# Computational notebook: a minibinder for a bacterial methyltransferase domain

The target was a methyltransferase type 11 domain-containing protein from Bacteria.

Target sequence: MKSADFASRSAVVPGEYVAMLCSPRTRQALRLVDRRLESSDGKEHYEISASGIPRFTNEFVSDAGRTQQSQYDGMVAKYVENLGYPHTEEYMAYLDRQLFDVLPAGSLGTVAELCCGRGEAARLLDRRMSRCVGIDVSAGMLEIARNDLPDDRFFFVQGDATMLPLRDRIVDNVVMLGGVHHVPDRVRLFREVGRILKPGGSFYFREPLDDFALWRAIRKVVYRVSSALDHNTERPLRLGETESALAQAGLALRDWQTRGFFGFCLFMNSDVLVFNRLFRYLPGIRPLTRAACRIDHLTTSLPGLRHAGLQVIGVARHADRVPEDTDPERYDPGMRSGAMPDFDIAKRKDRVPI

Starting binder sequence: GEMTEEEKFFEMMKLMDELEKIQEKQSEEFKEKMRKSGGSGSGSLLSIISFFLNLFQQELQLYNEHAENLKAYIKFMSKHFHHFYPLF

Modelled complex:
Amino acid sequence: MKSADFASRSAVVPGEYVAMLCSPRTRQALRLVDRRLESSDGKEHYEISASGIPRFTNEFVSDAGRTQQSQYDGMVAKYVENLGYPHTEEYMAYLDRQLFDVLPAGSLGTVAELCCGRGEAARLLDRRMSRCVGIDVSAGMLEIARNDLPDDRFFFVQGDATMLPLRDRIVDNVVMLGGVHHVPDRVRLFREVGRILKPGGSFYFREPLDDFALWRAIRKVVYRVSSALDHNTERPLRLGETESALAQAGLALRDWQTRGFFGFCLFMNSDVLVFNRLFRYLPGIRPLTRAACRIDHLTTSLPGLRHAGLQVIGVARHADRVPEDTDPERYDPGMRSGAMPDFDIAKRKDRVPI
Amino acid sequence: GEMTEEEKFFEMMKLMDELEKIQEKQSEEFKEKMRKSGGSGSGSLLSIISFFLNLFQQELQLYNEHAENLKAYIKFMSKHFHHFYPLF
């Protein structure tokens, strides 16, 4: 059905999802009125796209934004092509396995995917979720996510992850894959994560990391001498900063596993090595990349290098008491904000609740 | 004239796609050469390295000739796609 045909009909947002939403400014309940969402006091109105995506921020609201959707589709097609390179697939599969190792057994229940883009976690964790609400600021990416993920378990909302249009304690788990490093005010982000998580729920993230001084030194050189790498809007995570921001938000870090070394540099899509697409022409590139994954895994497992990965997979939960019906085998929630308890994450090797 | 950042991105995509078509043809020709020559031994490894270095030089030439377009490409990819990483 073409988008013009949708414009002649009322917007369709299922009532169960409307019931999960709130005003990002006032936390008021929302109701569907004349193809818009309204706050209970009637003072706030939020538009819904022709495809049924509520919009809570004023990014890409012009007619030029609609005209640009076909160009946006072209951008996504190029990105998907890059993800399909044999070496990128092999390295991503390795990173995905590392994420699966920290996830709990069974269903993740209702999941919020923050900074979801085209639904990266929804695609990866599909069979593990009862429902997924994806939030992203990019209306164009969400249209692609909606079109590619039409299952009624997936619902997409245009919004700011630091001001989520989701009610308190409404999701079982939160997932962010590559989203945190885009967010300048991480404390606000983590406060929103903590607010929407049900008791006993967890926040899972996989992000770029630069705790190892070698990477920072290389960055200084590479970004200084390259005419094409002139942007500075993104910053990788660091353990100290992340743990402090989580603590300020009432969350405690439960796991922090670093992955990726020289193999990641060579075989993953990145701003520095755009030419890595050439590796797809090398004979035997898949087994070579798999070997590189194993070498990277061993490298970041060595004493003194466990912090040295270029990626981190982290798990956080509320710093408060574990709810009474929580699995007693899970990690003790006695950790205090801002201070590492006796359960130093580097010392807690394989005690991640999955 | 003066192009928008979005126009620079799409121009770079177009340039990269054009080079890719050339490189795919070169790759097919290289694979046929390797098949005809038996494709093993240290001579084979040297041929693979030489082939890859030729492709790499083509990429560098494209990037140098179109640095502003490449900058826009990296900026847009980084902004919109979570698995296009800041490497360091």

Every structure and every binding outcome below was computed; none was measured.

## Trial 1: L70->F

With L70->F in place, the target was predicted to be engaged worse than by the parent sequence, here the starting design. L70 sits on helix 3 of the binder, where it packed on the target's A228. The new phenylalanine left A228 and packed on V274 instead. Elsewhere, the binder's H82 lost a side-chain H-bond to the backbone of C115, and H83 lost a backbone H-bond to Y79. One plausible reason is that the bulkier aromatic ring suited the small A228 less well than leucine did. The parent stayed as it was.

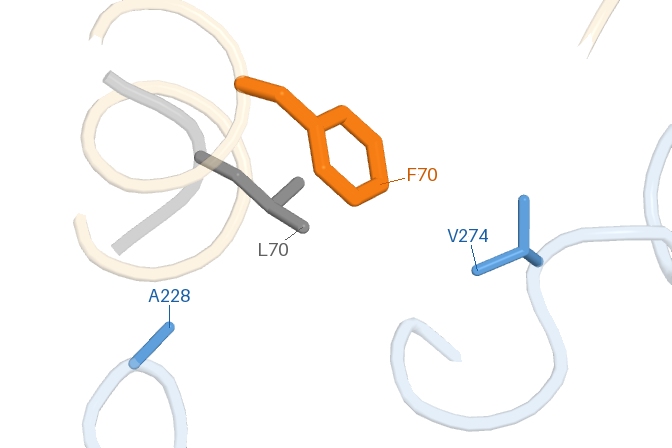
Close-up of L70->F with target residues A228 and V274; the old side chain is gray, the new one orange and the target's residues blue. In every panel, a dashed line is a polar contact in that particular model; the text goes by what most predictions agree on, which may be fewer bonds.

## Trial 2: M13->I/F56->E/F81->I/F88->Q

For the M13->I/F56->E/F81->I/F88->Q variant, we'd expect binding to be far weaker than the parent sequence's. M13 (helix 1) had packed on the target's K78, and I13 packed on Y79. F56 (helix 2) had packed on F275, and E56 moved to L278. In the C-terminal loop, F81 had been buried among M75, V76, Y79 and M141, whereas I81 made only marginal contact with N269. F88 had packed on W215, I218, R219, C265 and L310, with a backbone H-bond to R219; Q88 kept only packing on R219. The whole binder also shifted in its modelled pose. Losing two aromatic anchors in the loop probably hurt, but the four substitutions came together and none can be blamed alone. The parent was unchanged.

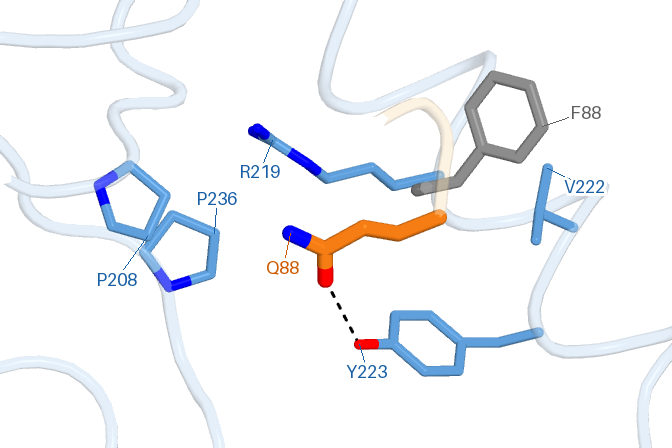
Close-up of F88->Q, with the old binder laid onto the new pose, and target residues P208, R219, V222, Y223 and P236.

## Trial 3: M16->Y/E24->F/F84->N/L87->Y

The M16->Y/E24->F/F84->N/L87->Y variant, set against the parent sequence, was predicted to be a roughly equivalent binder of the target. On helix 1, M16 had packed on R277; Y16 packed on V274 and made a side-chain H-bond to the backbone of V272. E24 had packed on Y281, and F24 kept that contact while adding L278. In the loop, F84 gave up packing on S270 and D271, and N84 made an H-bond to the backbone of N269. L87 lost a nonpolar set of contacts that included F264, C265 and L273, leaving Y87 packed on R219. The binder's H82 also lost its H-bonds to the backbone of C115 and G178. Gains and losses seem to have offset one another. The substitutions were not carried forward.

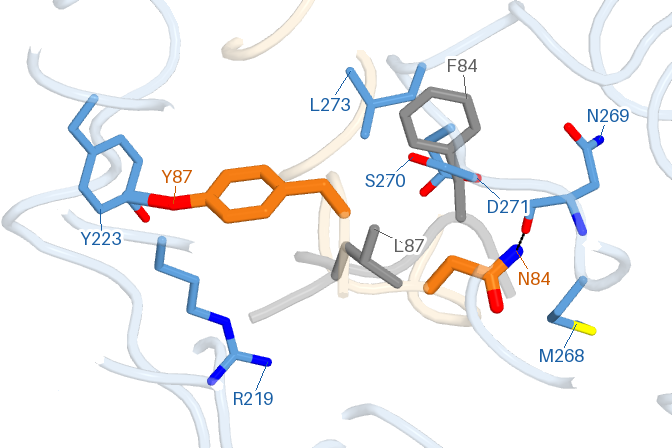
Close-up of L87->Y and F84->N with target residues R219, Y223, M268, N269, S270, D271 and L273.

## Trial 4: M77->K

The binder with M77->K should bind the target about as avidly as the parent sequence, according to the prediction. M77, on helix 3, had packed on the target's Y79. K77 turned to D271 instead, packing on it and forming a salt bridge. Nearby, H80 lost its packing on Y72 and H82 its H-bond to the backbone of G178, while the binder's N64 gained an H-bond to S226. The likely reading is an even trade, with a new charge pair paid for by lost contacts. The parent kept M77.

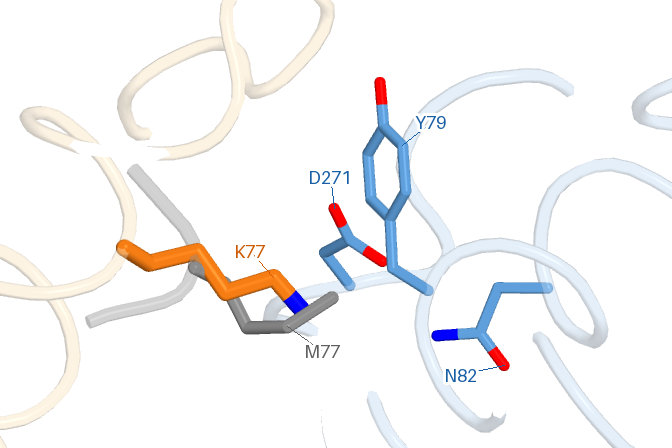
Close-up of M77->K with target residues Y79, N82 and D271.

## Trial 5: F81->H

If F81->H were engineered into this binder, the target would be expected to find it a looser partner than the parent sequence. F81, in the C-terminal loop, had packed on M75, V76, Y79 and M141. H81 kept only M141. The neighbouring H83 also lost both its packing on Y79 and its backbone H-bond there. Histidine is smaller and more polar than phenylalanine, which probably suits this largely greasy patch less well. F81 was retained.

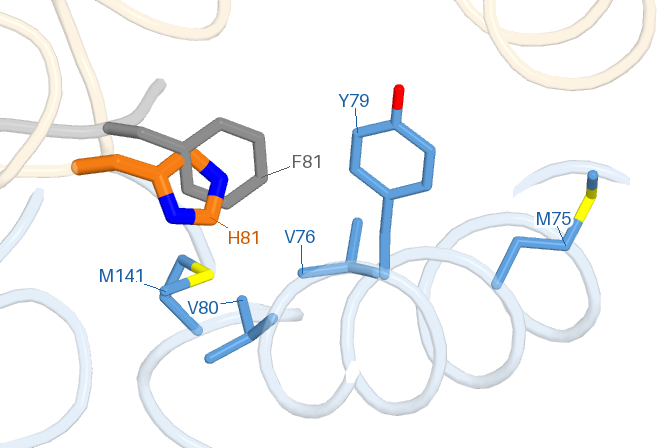
Close-up of F81->H with target residues M75, V76, Y79, V80 and M141.

## Trial 6: E20->D

With E20->D in place, the binder was predicted to match the parent sequence, near enough. E20, on helix 1, made salt bridges with the target's K78, R277 and R280, and sat close to the like-charged E81. D20 showed the same salt bridges and the same unfavorable neighbour. The shorter acid preserved the charge, which probably explains why so little changed. The parent kept E20.

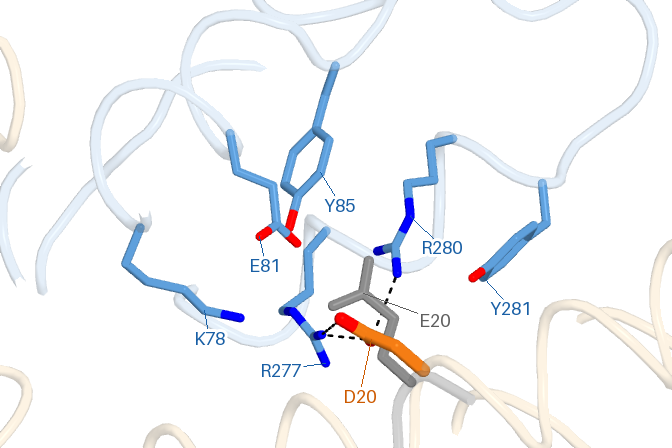
Close-up of E20->D with target residues K78, E81, Y85, R277, R280 and Y281.

## Trial 7: E6->M/F9->K/K71->G/H80->F

With E6->M/F9->K/K71->G/H80->F in place, the target was predicted to be engaged far worse than by the parent sequence. On helix 1, E6 had made only glancing contact with Q71, and M6 packed on it; K9 still packed on M75, as F9 had. On helix 3, K71 had packed on A228, but G71 hardly reached it. H80 had packed on F60 and Y72, and F80 kept only a slight contact with Y72. The pose shifted, and the binder's F81 lost M75 and V76. That loosened loop anchor may have contributed, though the contacts cannot say which substitution was responsible. None was carried forward.

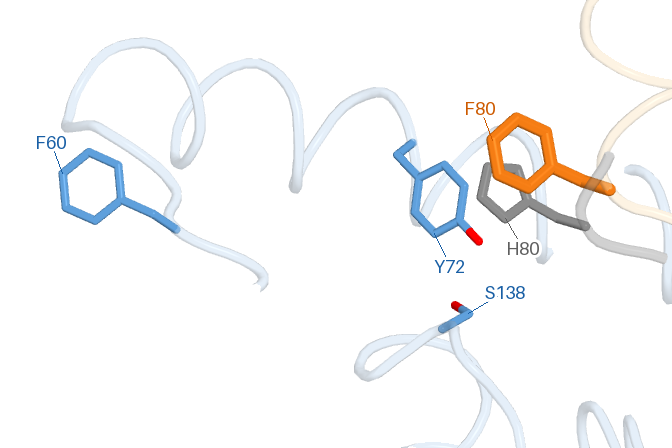
Close-up of H80->F with target residues F60, Y72 and S138.

## Trial 8: E59->Y

For the E59->Y variant, we'd expect binding to be weaker than the parent sequence's. E59, on helix 2, had packed on F275 and L278 and formed a salt bridge with the target's R277. Y59 still packed on all three residues, but the salt bridge was gone. Losing the negative charge beside R277 is the likeliest reason, since the packing was largely kept. The parent kept E59.

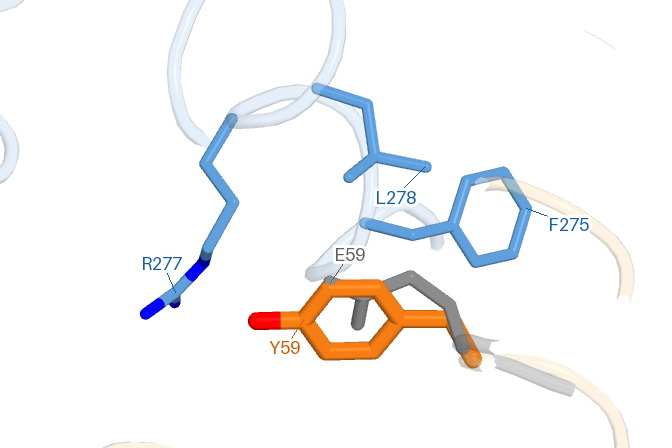
Close-up of E59->Y with target residues F275, R277 and L278.

## Trial 9: I74->L

The I74->L variant, set against the parent sequence, was predicted to be a stronger binder of the target. I74, on helix 3, had packed on L229, D271 and V274; L74 kept L229 and added H231. On helix 2, F56 gained packing on L273, Y63 on L229, and N64 an H-bond to S226. Against that, M77 lost its packing on Y79 and H83 its backbone H-bond there. The contacts do not clearly explain the gain: the two side chains are equally greasy and differ only in shape. I74->L was carried forward, giving a new parent.

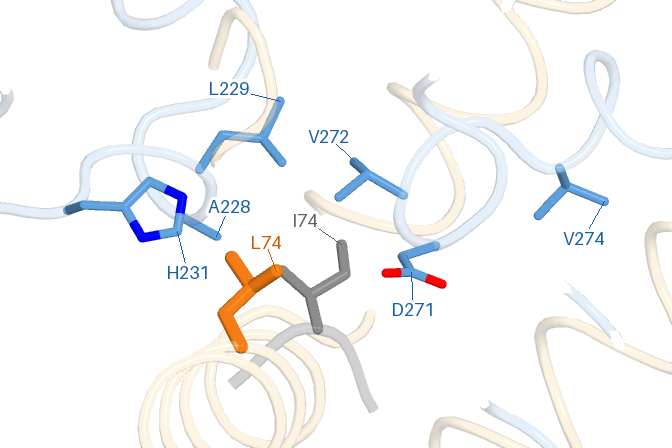
Close-up of I74->L with target residues A228, L229, H231, D271, V272 and V274.

## Trial 10: S27->L/K31->R/E59->D/L74->M

The binder with S27->L/K31->R/E59->D/L74->M should, by prediction, bind the target more avidly than the parent sequence. On helix 1, S27 had little contact with the target, whereas L27 packed on Y281. K31 had also been nearly idle, and R31 made a side-chain H-bond to the backbone of Y281. On helix 2, D59 kept E59's side-chain H-bonds to the backbone of V274 and F275, though it lost packing on L273. On helix 3, M74 exchanged L229 for V272 and kept H231. The new contacts at Y281 may have helped, but no single substitution was isolated. All four were carried forward into the new parent.

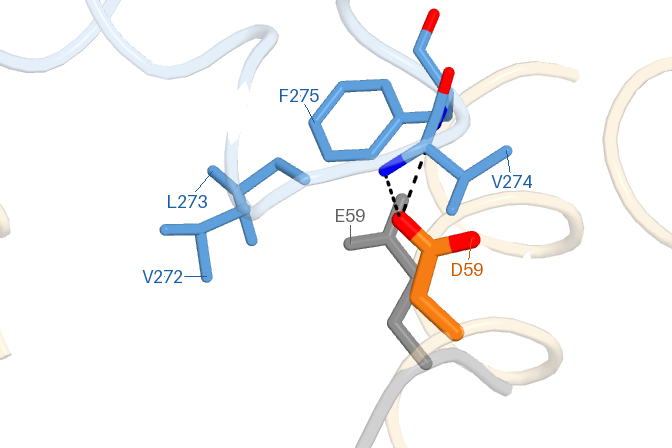
Close-up of E59->D with target residues V272, L273, V274 and F275.

## Trial 11: M13->T/F56->S/Y63->L/K75->S

If M13->T/F56->S/Y63->L/K75->S were engineered into this binder, the target would be expected to find it a largely unchanged partner relative to the parent sequence. M13 had no steady contact, and T13 packed on K78. On helix 2, S56 kept F275 but lost L273, while L63 kept L229 but lost Y63's side-chain H-bond to the backbone of V272. On helix 3, K75 had packed on T233 and S75 touched nothing steadily. Small gains elsewhere, such as M77 packing on Y79, may have covered these losses. The parent stayed as it was.

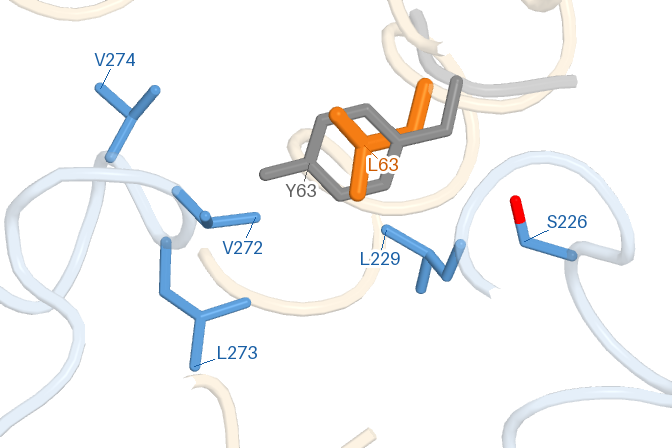
Close-up of Y63->L with target residues S226, L229, V272, L273 and V274.

## Trial 12: M13->L/E24->R/F52->E/Y73->N

With M13->L/E24->R/F52->E/Y73->N in place, the binder was predicted to underperform the parent sequence by a wide margin. The modelling could not place this variant reliably, so its new contacts cannot be described. In the parent, E24 (helix 1) formed a salt bridge with R280 and an H-bond to Y281, F52 (helix 2) packed on F279 and L282, and Y73 (helix 3) packed on D271 and H-bonded to its backbone. M13 had no steady contact. Putting a positive charge near R280 and a negative one in a greasy patch probably did harm, but the shares cannot be separated. The parent was retained.

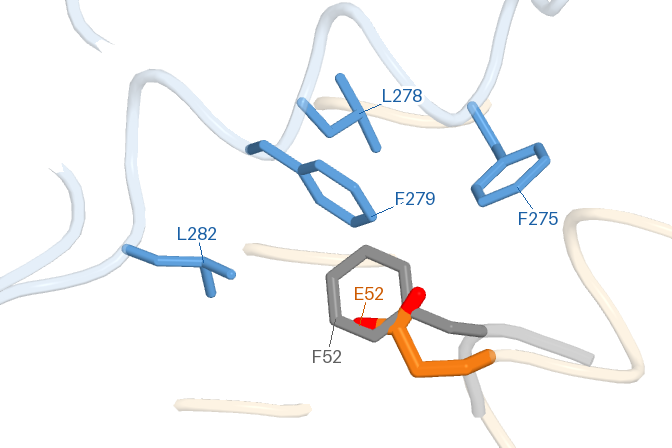
Close-up of F52->E, with the variant laid onto the earlier design's pose, and target residues F275, L278, F279 and L282.

## Trial 13: D59->H

With D59->H in place, the target was predicted to be engaged worse than by the parent sequence. D59 had packed on V274 and F275 and made side-chain H-bonds to the backbone of both. H59 packed on L273 and H-bonded to the backbone of V272 instead. The binder's Q23 also lost F275, and H83 lost its H-bond to E120. Replacing the small acid with a bulkier ring probably disturbed this polar arrangement. The parent kept D59.

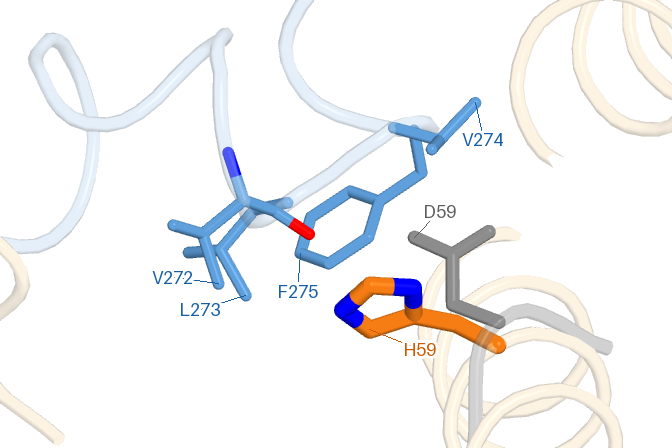
Close-up of D59->H with target residues V272, L273, V274 and F275.

## Trial 14: L87->G

For the L87->G variant, we'd expect binding to be about on par with the parent sequence's. L87, in the C-terminal loop, had packed on C265 and L310, with a backbone H-bond to R219. G87 lost that packing and made a backbone H-bond to N269. Its neighbours adjusted: F88 took up a backbone H-bond to R219, and P86 packed on H231 and V272. These shifts probably compensated for the missing side chain. The parent kept L87.

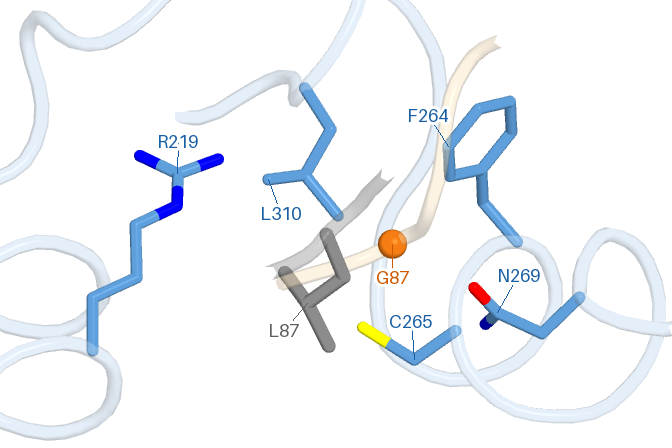
Close-up of L87->G with target residues R219, F264, C265, N269 and L310.

## The overall best design

The best design was the one from trial 10, carrying S27->L, K31->R, E59->D and I74->M relative to the start. It was predicted to bind far more strongly than the starting design.

Final binder sequence: GEMTEEEKFFEMMKLMDELEKIQEKQLEEFREKMRKSGGSGSGSLLSIISFFLNLFQQDLQLYNEHAENLKAYMKFMSKHFHHFYPLF

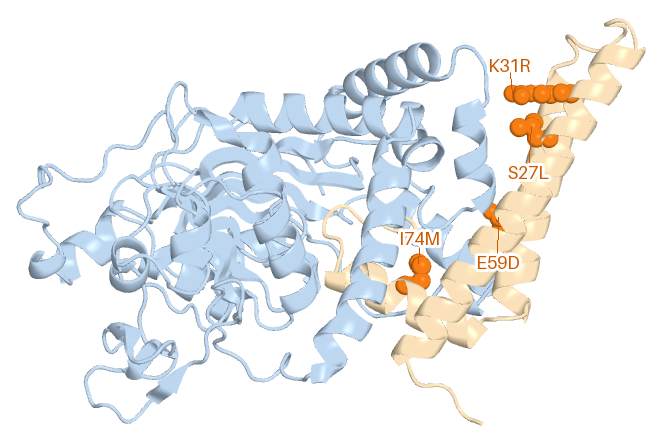
The whole final complex, with the target pale blue, the binder pale orange, and the side chains that differ from the start shown as orange spheres.

## What this target wants from a binder

The predictions favor acids on helix 1 facing the target's basic residues: D17, E20 and E24 pair with K78, R277 and R280. Aspartate served as well as glutamate at position 20. Position 24 is less certain, because phenylalanine was tolerated there within one combination, while arginine appeared in a variant that failed badly.

Position 59 also favors an acid. Tyrosine and histidine each weakened predicted binding when tried alone, while aspartate was part of an improved combination. At the edge of helix 1, L27 and R31 add contacts with Y281, though their separate worth is untested.

Greasy side chains suit two regions. F81 fills the patch formed by M75, V76, Y79 and M141, and histidine there was costly. F52 packs on F279 and L282, where a charge is best avoided, although that evidence comes from a combination. On helix 3, leucine was favored over phenylalanine at position 70 and over isoleucine at 74, where methionine also worked in company.

Some positions look forgiving: 77 accepted lysine and 87 accepted glycine with little predicted change. A lost contact therefore matters most when its neighbours cannot make up for it.